The target is the DNA repair protein RadC from Fusobacteriaceae, or possibly one domain of it: MEILKNEGHRERLRKRYIERGFNSLQEYEVLELLLTYALPRKDTKALAKELLHRFGTLSAVCKAKTEELQSIKGIKENTSILLHFVGDLQKELFRNSLQEEKNIHIQRKEDLISYVRAQIGFENREKFFVLFLNTANQLLCSEELFQGSIDRSAVYPREILEKVLKYKAKSVIFAHNHPSGNTQPSRQDIALTKEMKDALRMFDVLLIEHIIVSKHSYFSFLEEGLL

The starting design is a 79-residue minibinder: DDEEYLIDLLVEALDAMLAGDEKELKKVLKKFKKFMKEHGLSFDDDDDDDDDFDDLDEEELFEEFSKFSKFFLKWREKQ

A model of the two together, with the target as the first chain:
Amino acid sequence: MEILKNEGHRERLRKRYIERGFNSLQEYEVLELLLTYALPRKDTKALAKELLHRFGTLSAVCKAKTEELQSIKGIKENTSILLHFVGDLQKELFRNSLQEEKNIHIQRKEDLISYVRAQIGFENREKFFVLFLNTANQLLCSEELFQGSIDRSAVYPREILEKVLKYKAKSVIFAHNHPSGNTQPSRQDIALTKEMKDALRMFDVLLIEHIIVSKHSYFSFLEEGLL
Amino acid sequence: DDEEYLIDLLVEALDAMLAGDEKELKKVLKKFKKFMKEHGLSFDDDDDDDDDFDDLDEEELFEEFSKFSKFFLKWREKQ
């Protein structure tokens, strides 16, 4: 009787997703469905609700460390790996779509912010990311240059200039994250941005934007008049 | 090759300039000028052919670096 109930419920949940997509599912139902593939003989509803209660959002669940996930009764190593894998898969699929388009265009600020947030907006550590563009705003290359707080003693202008010159980039975009959620630029962020803007200008290369992202917000140097 | 060598010099010069290391910046720009002389090249304004940069202040040295960066961009277009 209980086994038949669970199979019927899982089938109805899967059918609803296939027919109507994620919009037909509450956030806990998305997790409930996902967990049925790792936990084939258990009722996953209560576990999905506990995960959301503990971590707040679906995104936070998929970004949690496997050790944190395993602190919840009913989550073992394989299930924790599945949840973390889903979070990583989002990044990989986005990266692949960019590679499949040979000439990626960054046309709108919203597209830039979405791209950057997907790459680094949920990271626990500060990461600094550089986009190298041609005159048509086509992405020539993007690079993660370092992890950790920006400071002047950790000099990375060598890598930026080297790639600018080798790729013949005409413009550059800086992006980094503040894991704290506060996207206001530090004094070091402002000083580095000004120094690199002036340096790149000597080579006829424009620093056209610097975006700081977090999970829920962003700061644009261009919008705030700091470029 | 020659392009790679000049890129390395420009990167070294930028590192020195941002570190405020005027001595290193002068050394790197002398190497760049040596390369130019060995290849029969000069700036469009050919009036400081033996300048060793010792008399330049920081702002003048930055302007000299800018001349080398502009030279490189023009030189690369002709290659």
């Amino acid at each position: 009787m209980e086994i038949l109930k669970n199979e019927g419920h899982r089938e109805r949940l899967r059918k609803r997703y296939i027919e109507r997509g994620f919009n037909s599912l509450q956030e806990y139902e998305v997790l409930e469905l996902l967990l049925t593939y790792a936990l084939p003989r258990k009722d996953t509803k209560a576990l999905a609700k506990e995960l959301l209660h503990r971590f707040g959002t679906l995104s936070a669940v998929c970004k949690a460390k496997t050790e944190e996930l395993q602190s919840i009764k009913g989550i073992k190593e394989n299930t924790s790996i599945l949840l973390h894998f889903v979070g990583d898969l989002q990044k990989e699929l986005f990266r692949n779509s960019l590679q499949e388009e040979k000439n990626i265009h960054i046309q709108r600020k919203e597209d830039l912010i979405s791209y950057v947030r997907a790459q680094i907006g949920f990271e626990n550590r500060e990461k600094f990311f550089v986009l190298f563009l041609n005159t048509a705003n086509q992405l020539l290359c993007s690079e993660e240059l370092f992890q950790g707080s920006i400071d002047r003693s950790a000099v990375y202008p060598r890598e930026i200039l080297e790639k600018v010159l080798k790729y013949k980039a005409k413009s550059v975009i800086f992006a980094h994250n503040h894991p704290s959620g506060n996207t206001q630029p530090s004094r070091q962020d402002i000083a580095l941005t000004k120094e690199m803007k002036d340096a790149l200008r000597m080579f006829d290369v424009l620093l056209i934007e610097h975006i700081i992202v977090s999970k829920h917000s962003y700061f644009s140097f261009l919008e705030e008049g700091l470029l | 090759d020659d392009e790679e060598y000049l890129i390395d010099l420009l990167v070294e010069a930028l590192d020195a300039m941002l570190a405020g290391d005027e001595k290193e910046l002068k050394k790197v720009l002398k190497k760049f000028k040596k390369f130019m002389k060995e290849h029969g090249l000069s700036f469009d304004d050919d009036d400081d052919d033996d300048d060793d940069f010792d008399d330049l202040d920081e702002e003048e040295l930055f302007e000299e670096f800018s001349k080398f960066s502009k030279f490189f961009l023009k030189w690369r277009e002709k290659q």

The site on RadC comprises P157, R158, L161, E162, L165, K166, E195, A199, M202 and F203 in helices, along with K168 and D204 in loops. The binder faces it with its first and third helices. Below, residues numbered above 79 belong to the target, and the rest to the binder. All structures and binding outcomes here are computed, and none comes from an experiment.

Each design is compared with the working design, the best one so far, which begins as the starting sequence.

## I7R

What does arginine do at position 7 of the first helix?

With I7R, predicted binding is much weaker. I7 lies against the target's L165, whereas the mutant yields no reliable model of the complex. A charged side chain is probably a poor partner for that leucine.

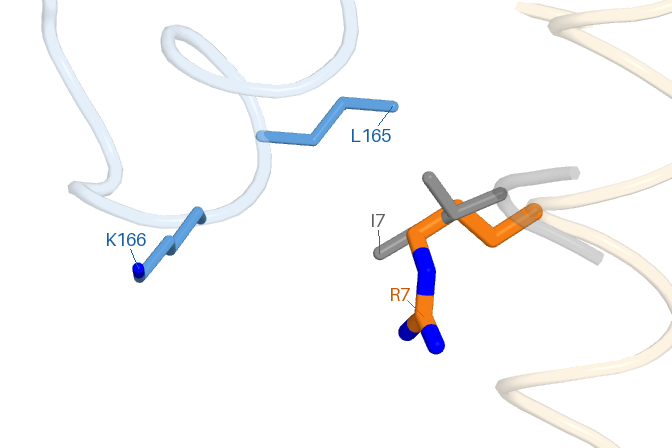
I7R near L165 and K166, with the old side chain in gray, the new one in orange and target residues in blue. Throughout, dashed lines are the polar contacts of just the one model drawn; the text follows the consensus of the predictions, so the two can differ.

## F62W

How does a larger ring fare at position 62 of the third helix?

F62W is expected to reduce affinity. Both rings touch the target's M202, but the hydrogen bond from the binder's S69 to the M202 backbone disappears. The bulkier tryptophan may nudge the helix out of place.

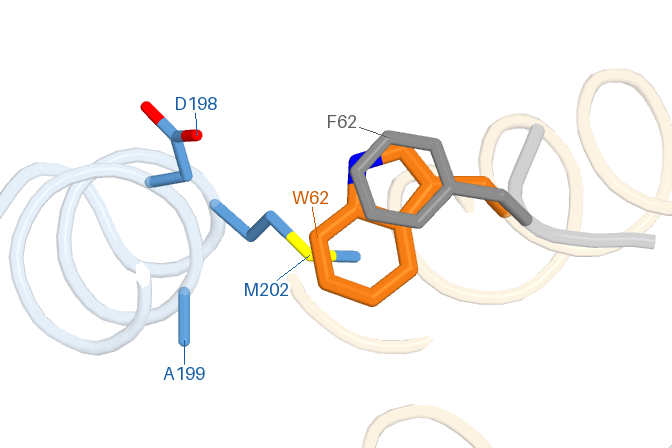
F62W with target residues D198, A199 and M202.

## K70P

What happens with proline at position 70?

The predicted effect of K70P is strongly negative. K70 only grazes the target's M202, yet the mutant cannot be placed with confidence. Proline lacks a backbone amide hydrogen and likely distorts the third helix.

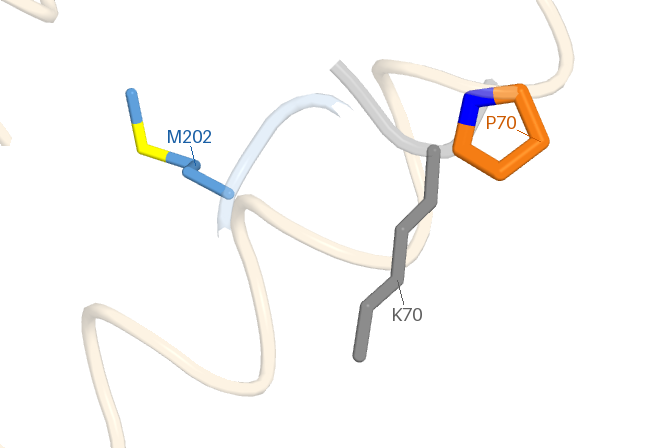
K70P beside the target's M202.

## L18Q

What comes of a polar side chain at position 18 of the first helix?

Predicted affinity is lower with L18Q. Glutamine keeps leucine's contact with the target's P157 and adds a hydrogen bond to E195. That bond may not repay the cost of shedding water and giving up a nonpolar side chain.

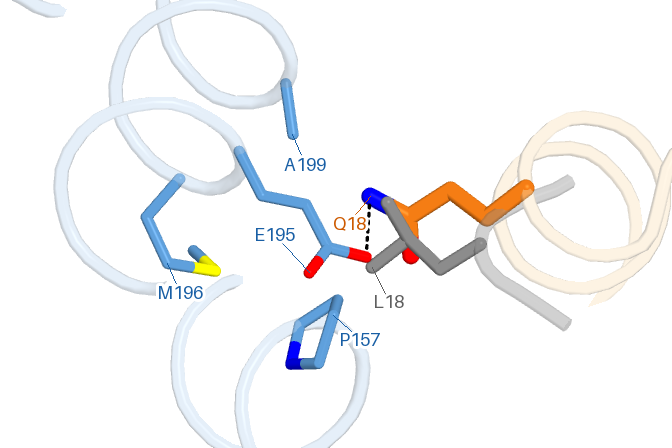
L18Q with target residues P157, E195, M196 and A199.

## F65K

How does lysine compare with phenylalanine at position 65?

F65K makes predicted binding far weaker. F65, in the third helix, rests on the target's M202 and F203, and with lysine no dependable binding arrangement emerges. Trading a ring for a charge probably suits this greasy surface badly.

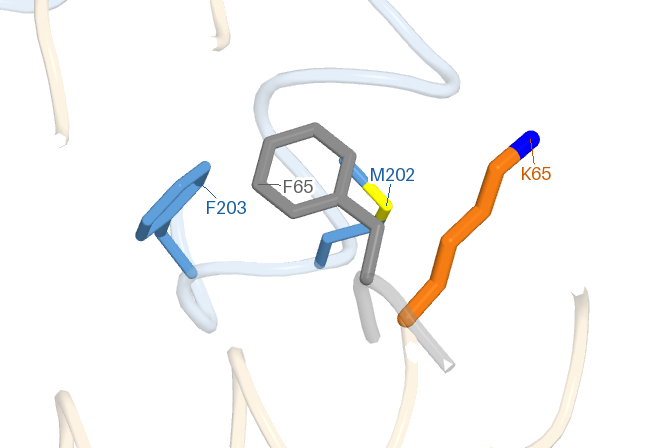
F65K near M202 and F203, with the variant overlaid on the earlier design's position.

## L10A

What follows from shortening the side chain at position 10 of the first helix?

L10A has a negative predicted effect. Alanine still touches the target's F203, as leucine does, and the binder's R76 gains side-chain contact with L165. Even so, a methyl group presumably fills the space less well.

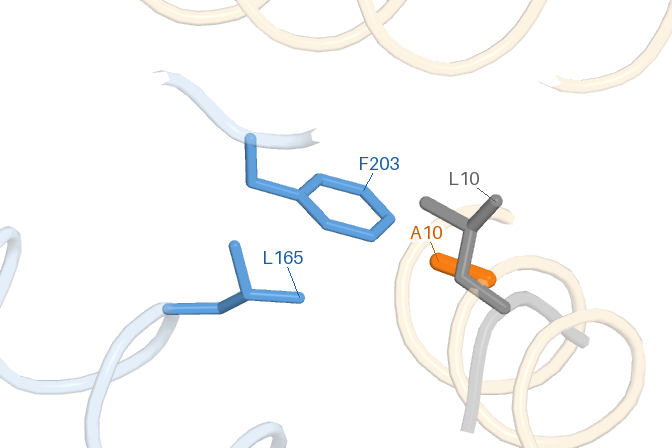
L10A with target residues L165 and F203.

## L10I

How does leucine's isomer behave there?

Binding is predicted to be weaker with L10I. The F203 contact survives, but the binder's neighboring V11 loses touch with the target's L161. Isoleucine branches closer to the backbone, so shape seems to matter as well as greasiness.

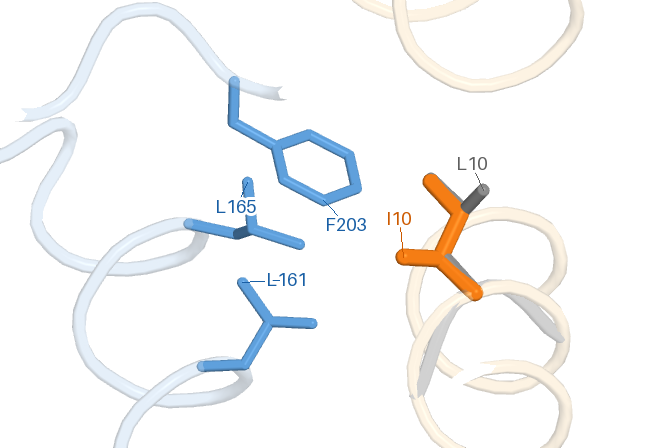
L10I with target residues L161, L165 and F203.

## L10T

And what about threonine at that position?

L10T lowers predicted affinity. Threonine retains the F203 contact and also reaches the target's L165, so the contacts alone do not explain the drop. Like alanine and isoleucine, it may simply match the space less closely than leucine.

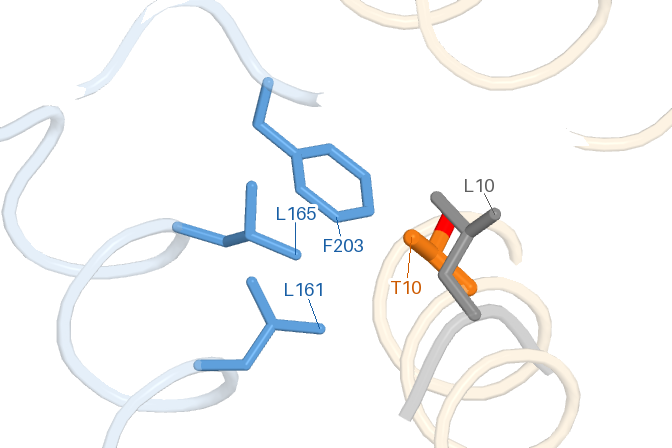
L10T with target residues L161, L165 and F203.

## L14R

What does arginine do at position 14 of the first helix?

L14R is expected to reduce affinity sharply. L14 nestles among the target's P157, L161 and A199, while the mutant gives no trustworthy complex. A long, charged side chain probably fits poorly in this nonpolar hollow, with the like-charged R158 nearby.

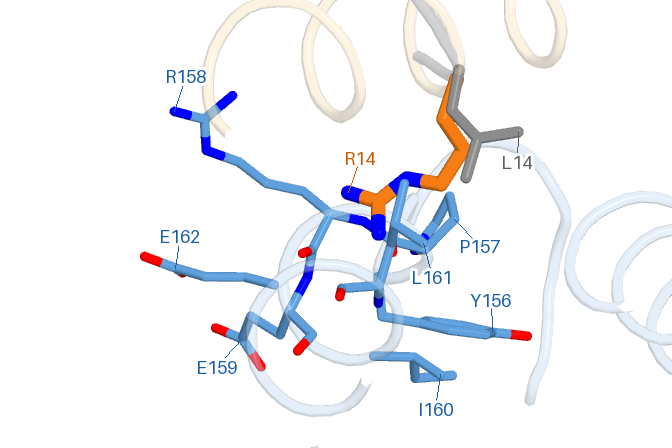
L14R near P157, R158 and L161, with the variant overlaid on the earlier design's position.

## F65Y

What difference does a hydroxyl on the ring at position 65 make?

With F65Y, predicted binding is stronger, and this becomes the working design. Tyrosine meets the target's M202 and F203 just as phenylalanine does. Keeping the ring preserves that packing, but the contacts do not reveal why the hydroxyl helps.

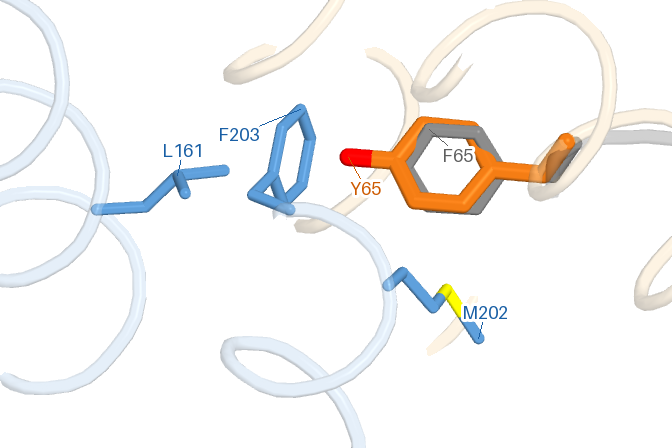
F65Y with target residues L161, M202 and F203.

## S69A

What results from removing the hydroxyl at position 69 of the third helix?

S69A is expected to enhance affinity, so it joins F65Y in the working design. Serine touches the target's M202 and F203 and hydrogen-bonds to the M202 backbone. Alanine gives up the bond but keeps the packing. A small, nonpolar, helix-favoring residue seems to be worth more here than that bond.

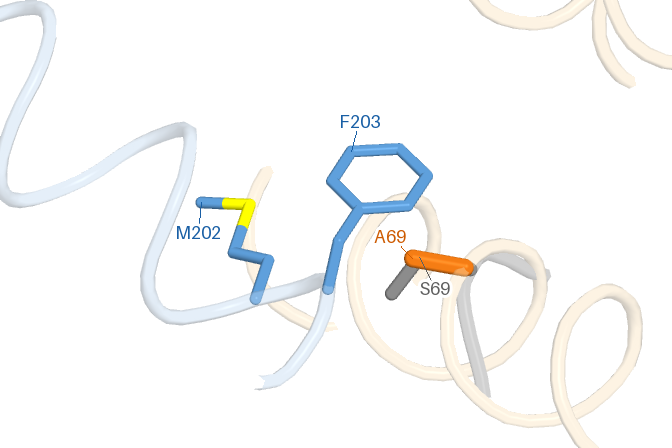
S69A with target residues M202 and F203.

## L14M

How does methionine fare at position 14?

Predicted affinity is much lower with L14M. In the working design, L14 touches the target's P157 and L161. Methionine keeps L161 but exchanges P157 for A199. Since arginine also does badly here, the hollow appears to favor leucine's compact, branched shape over long, flexible chains.

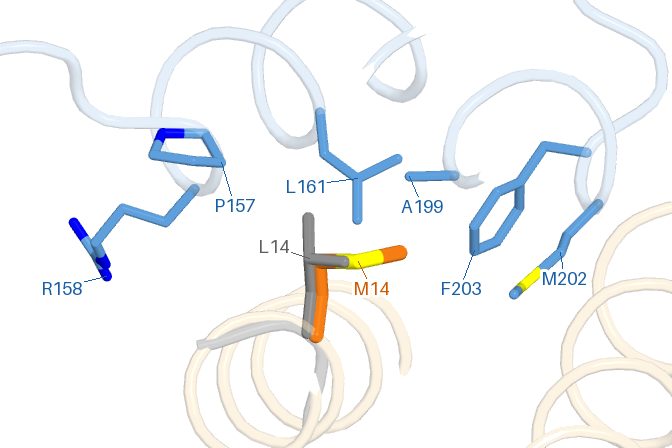
L14M among target residues including P157, L161 and A199.

## D15Q

What happens when position 15 of the first helix carries a neutral amide?

D15Q has a large negative predicted effect. D15 forms a salt bridge with the target's R158. Glutamine still touches R158 and hydrogen-bonds to it, but the charge pairing is gone, which likely explains much of the loss. Elsewhere, the binder's L14 moves from P157 to A199, and its K70 loses a salt bridge that the working design makes with D204.

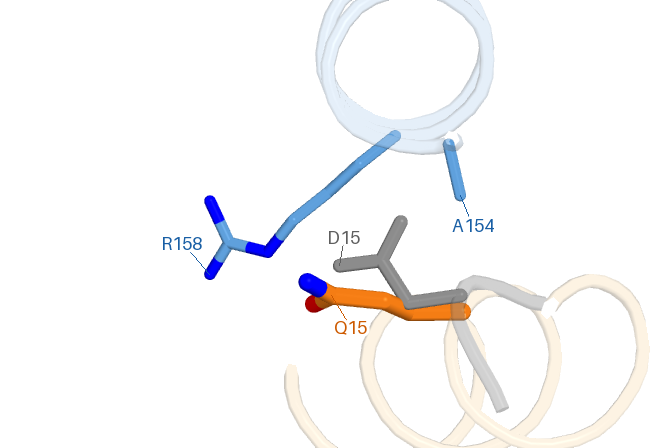
D15Q with target residues A154 and R158.

## A69G

What does glycine do at position 69?

Predicted binding is far weaker with A69G. Where alanine sits against the target's M202 and F203, glycine merely brushes F203, and the binder's L73 loses contact with D204. Removing the methyl group probably leaves a gap and loosens the helix.

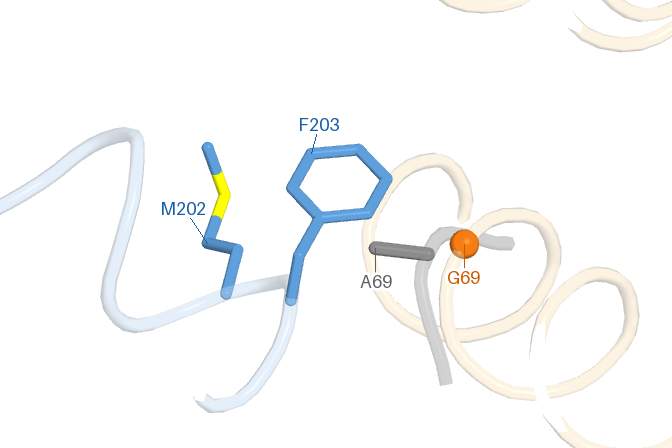
A69G with target residues M202 and F203.

## A69W

And how does tryptophan behave in the same place?

A69W is expected to reduce affinity greatly. Tryptophan keeps the F203 contact but leaves M202 for L161 and L165, and the binder shifts on the target. Its L14 and L18 now touch R158 and its F62 meets F203, while L10 parts from F203 and V11 from R158. D8 also moves away from the like-charged E162. The ring seems too big for the original fit, and the new contacts do not compensate.

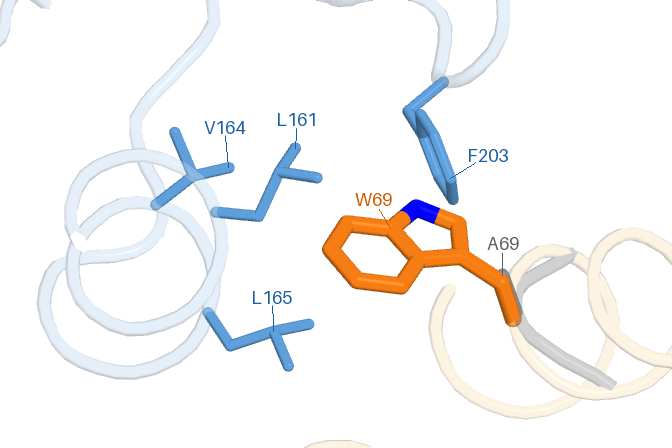
A69W near L161, L165 and F203, with the old binder overlaid on the new binding position.

## L73W

What comes of tryptophan at position 73 of the third helix?

For L73W, the predicted effect is strongly negative. L73 lies against the target's F203 and D204, and the mutant has no convincingly modelled complex. There may be too little room for a rigid double ring beside that loop.

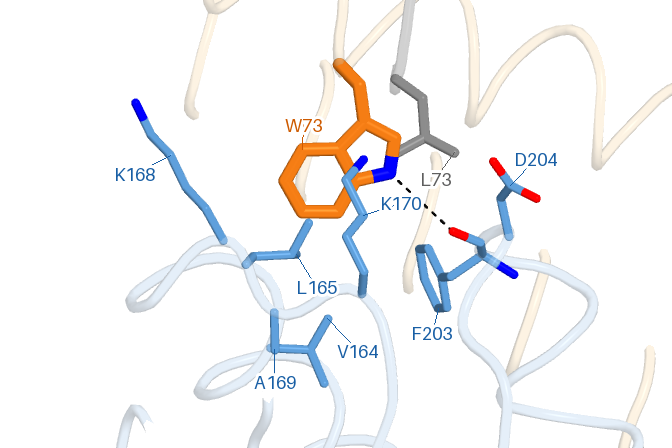
L73W among target residues including K168, F203 and D204.

## Y65R

How does arginine compare with tyrosine at position 65?

Y65R leaves predicted affinity much lower. Tyrosine covers the target's M202 and F203, but arginine reaches only M202, and the binder's K70 loses its salt bridge to D204. Together with the lysine result, this suggests that the surface prefers an aromatic ring to a flexible, charged chain.

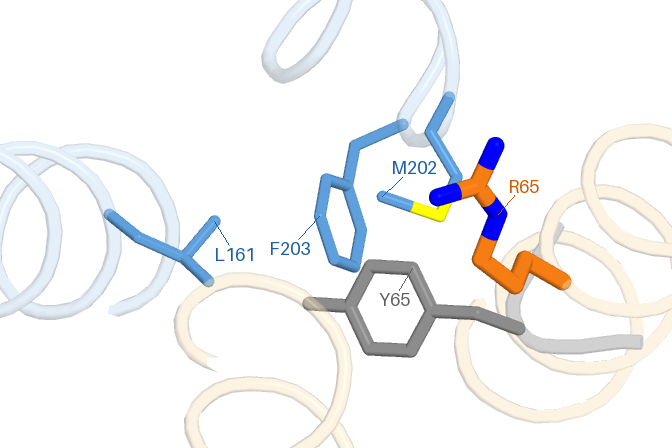
Y65R with target residues L161, M202 and F203.

## D15K

What does reversing the charge at position 15 do?

D15K gives far weaker predicted binding. Aspartate pairs with the target's R158, whereas the lysine mutant cannot be reliably positioned. Lysine would turn attraction into repulsion, and the glutamine result likewise points to a need for negative charge.

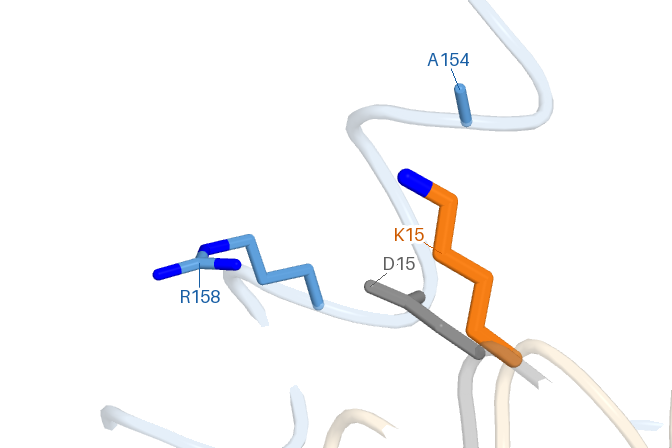
D15K with target residues A154 and R158.

## What RadC wants from a binder

The best design carries F65Y/S69A. Its interface is modelled with confidence, and its predicted binding is much stronger than that of the starting design.

Its sequence is: DDEEYLIDLLVEALDAMLAGDEKELKKVLKKFKKFMKEHGLSFDDDDDDDDDFDDLDEEELFEEYSKFAKFFLKWREKQ

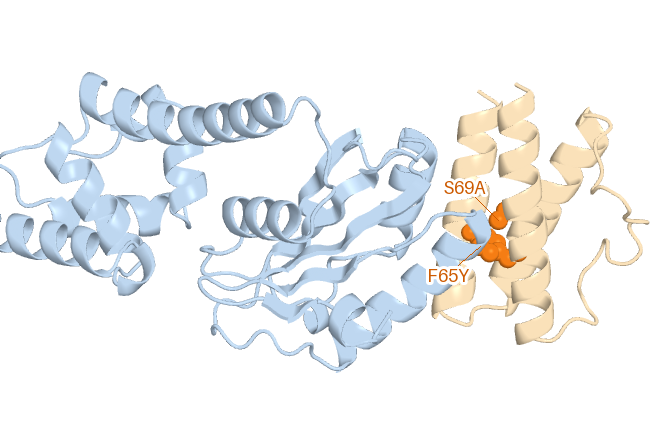
The final complex, with the target in pale blue, the binder in pale orange and the side chains changed by F65Y/S69A as orange spheres.

On the binder's first helix, the predictions favor closely fitting aliphatic side chains: I7 against the target's L165, L10 against F203, L14 against P157 and L161, and L18 against P157. Alongside them, position 15 calls for a negative charge to pair with R158.

On the third helix, they favor covering the target's M202 and F203 with an aromatic ring at 65, tyrosine ahead of phenylalanine, and a small side chain at 69, where alanine does best of those tried. F62 and L73 are preferred to tryptophan, and K70 adds a modelled salt bridge to D204.

The predictions argue against positive charges at 7, 14, 15 and 65, oversized rings at 62, 69 and 73, and glycine at 69 or proline at 70 within the helix. They also caution against choosing polar side chains at 18 or 69 just for a hydrogen bond, since snug nonpolar packing appears to count for more.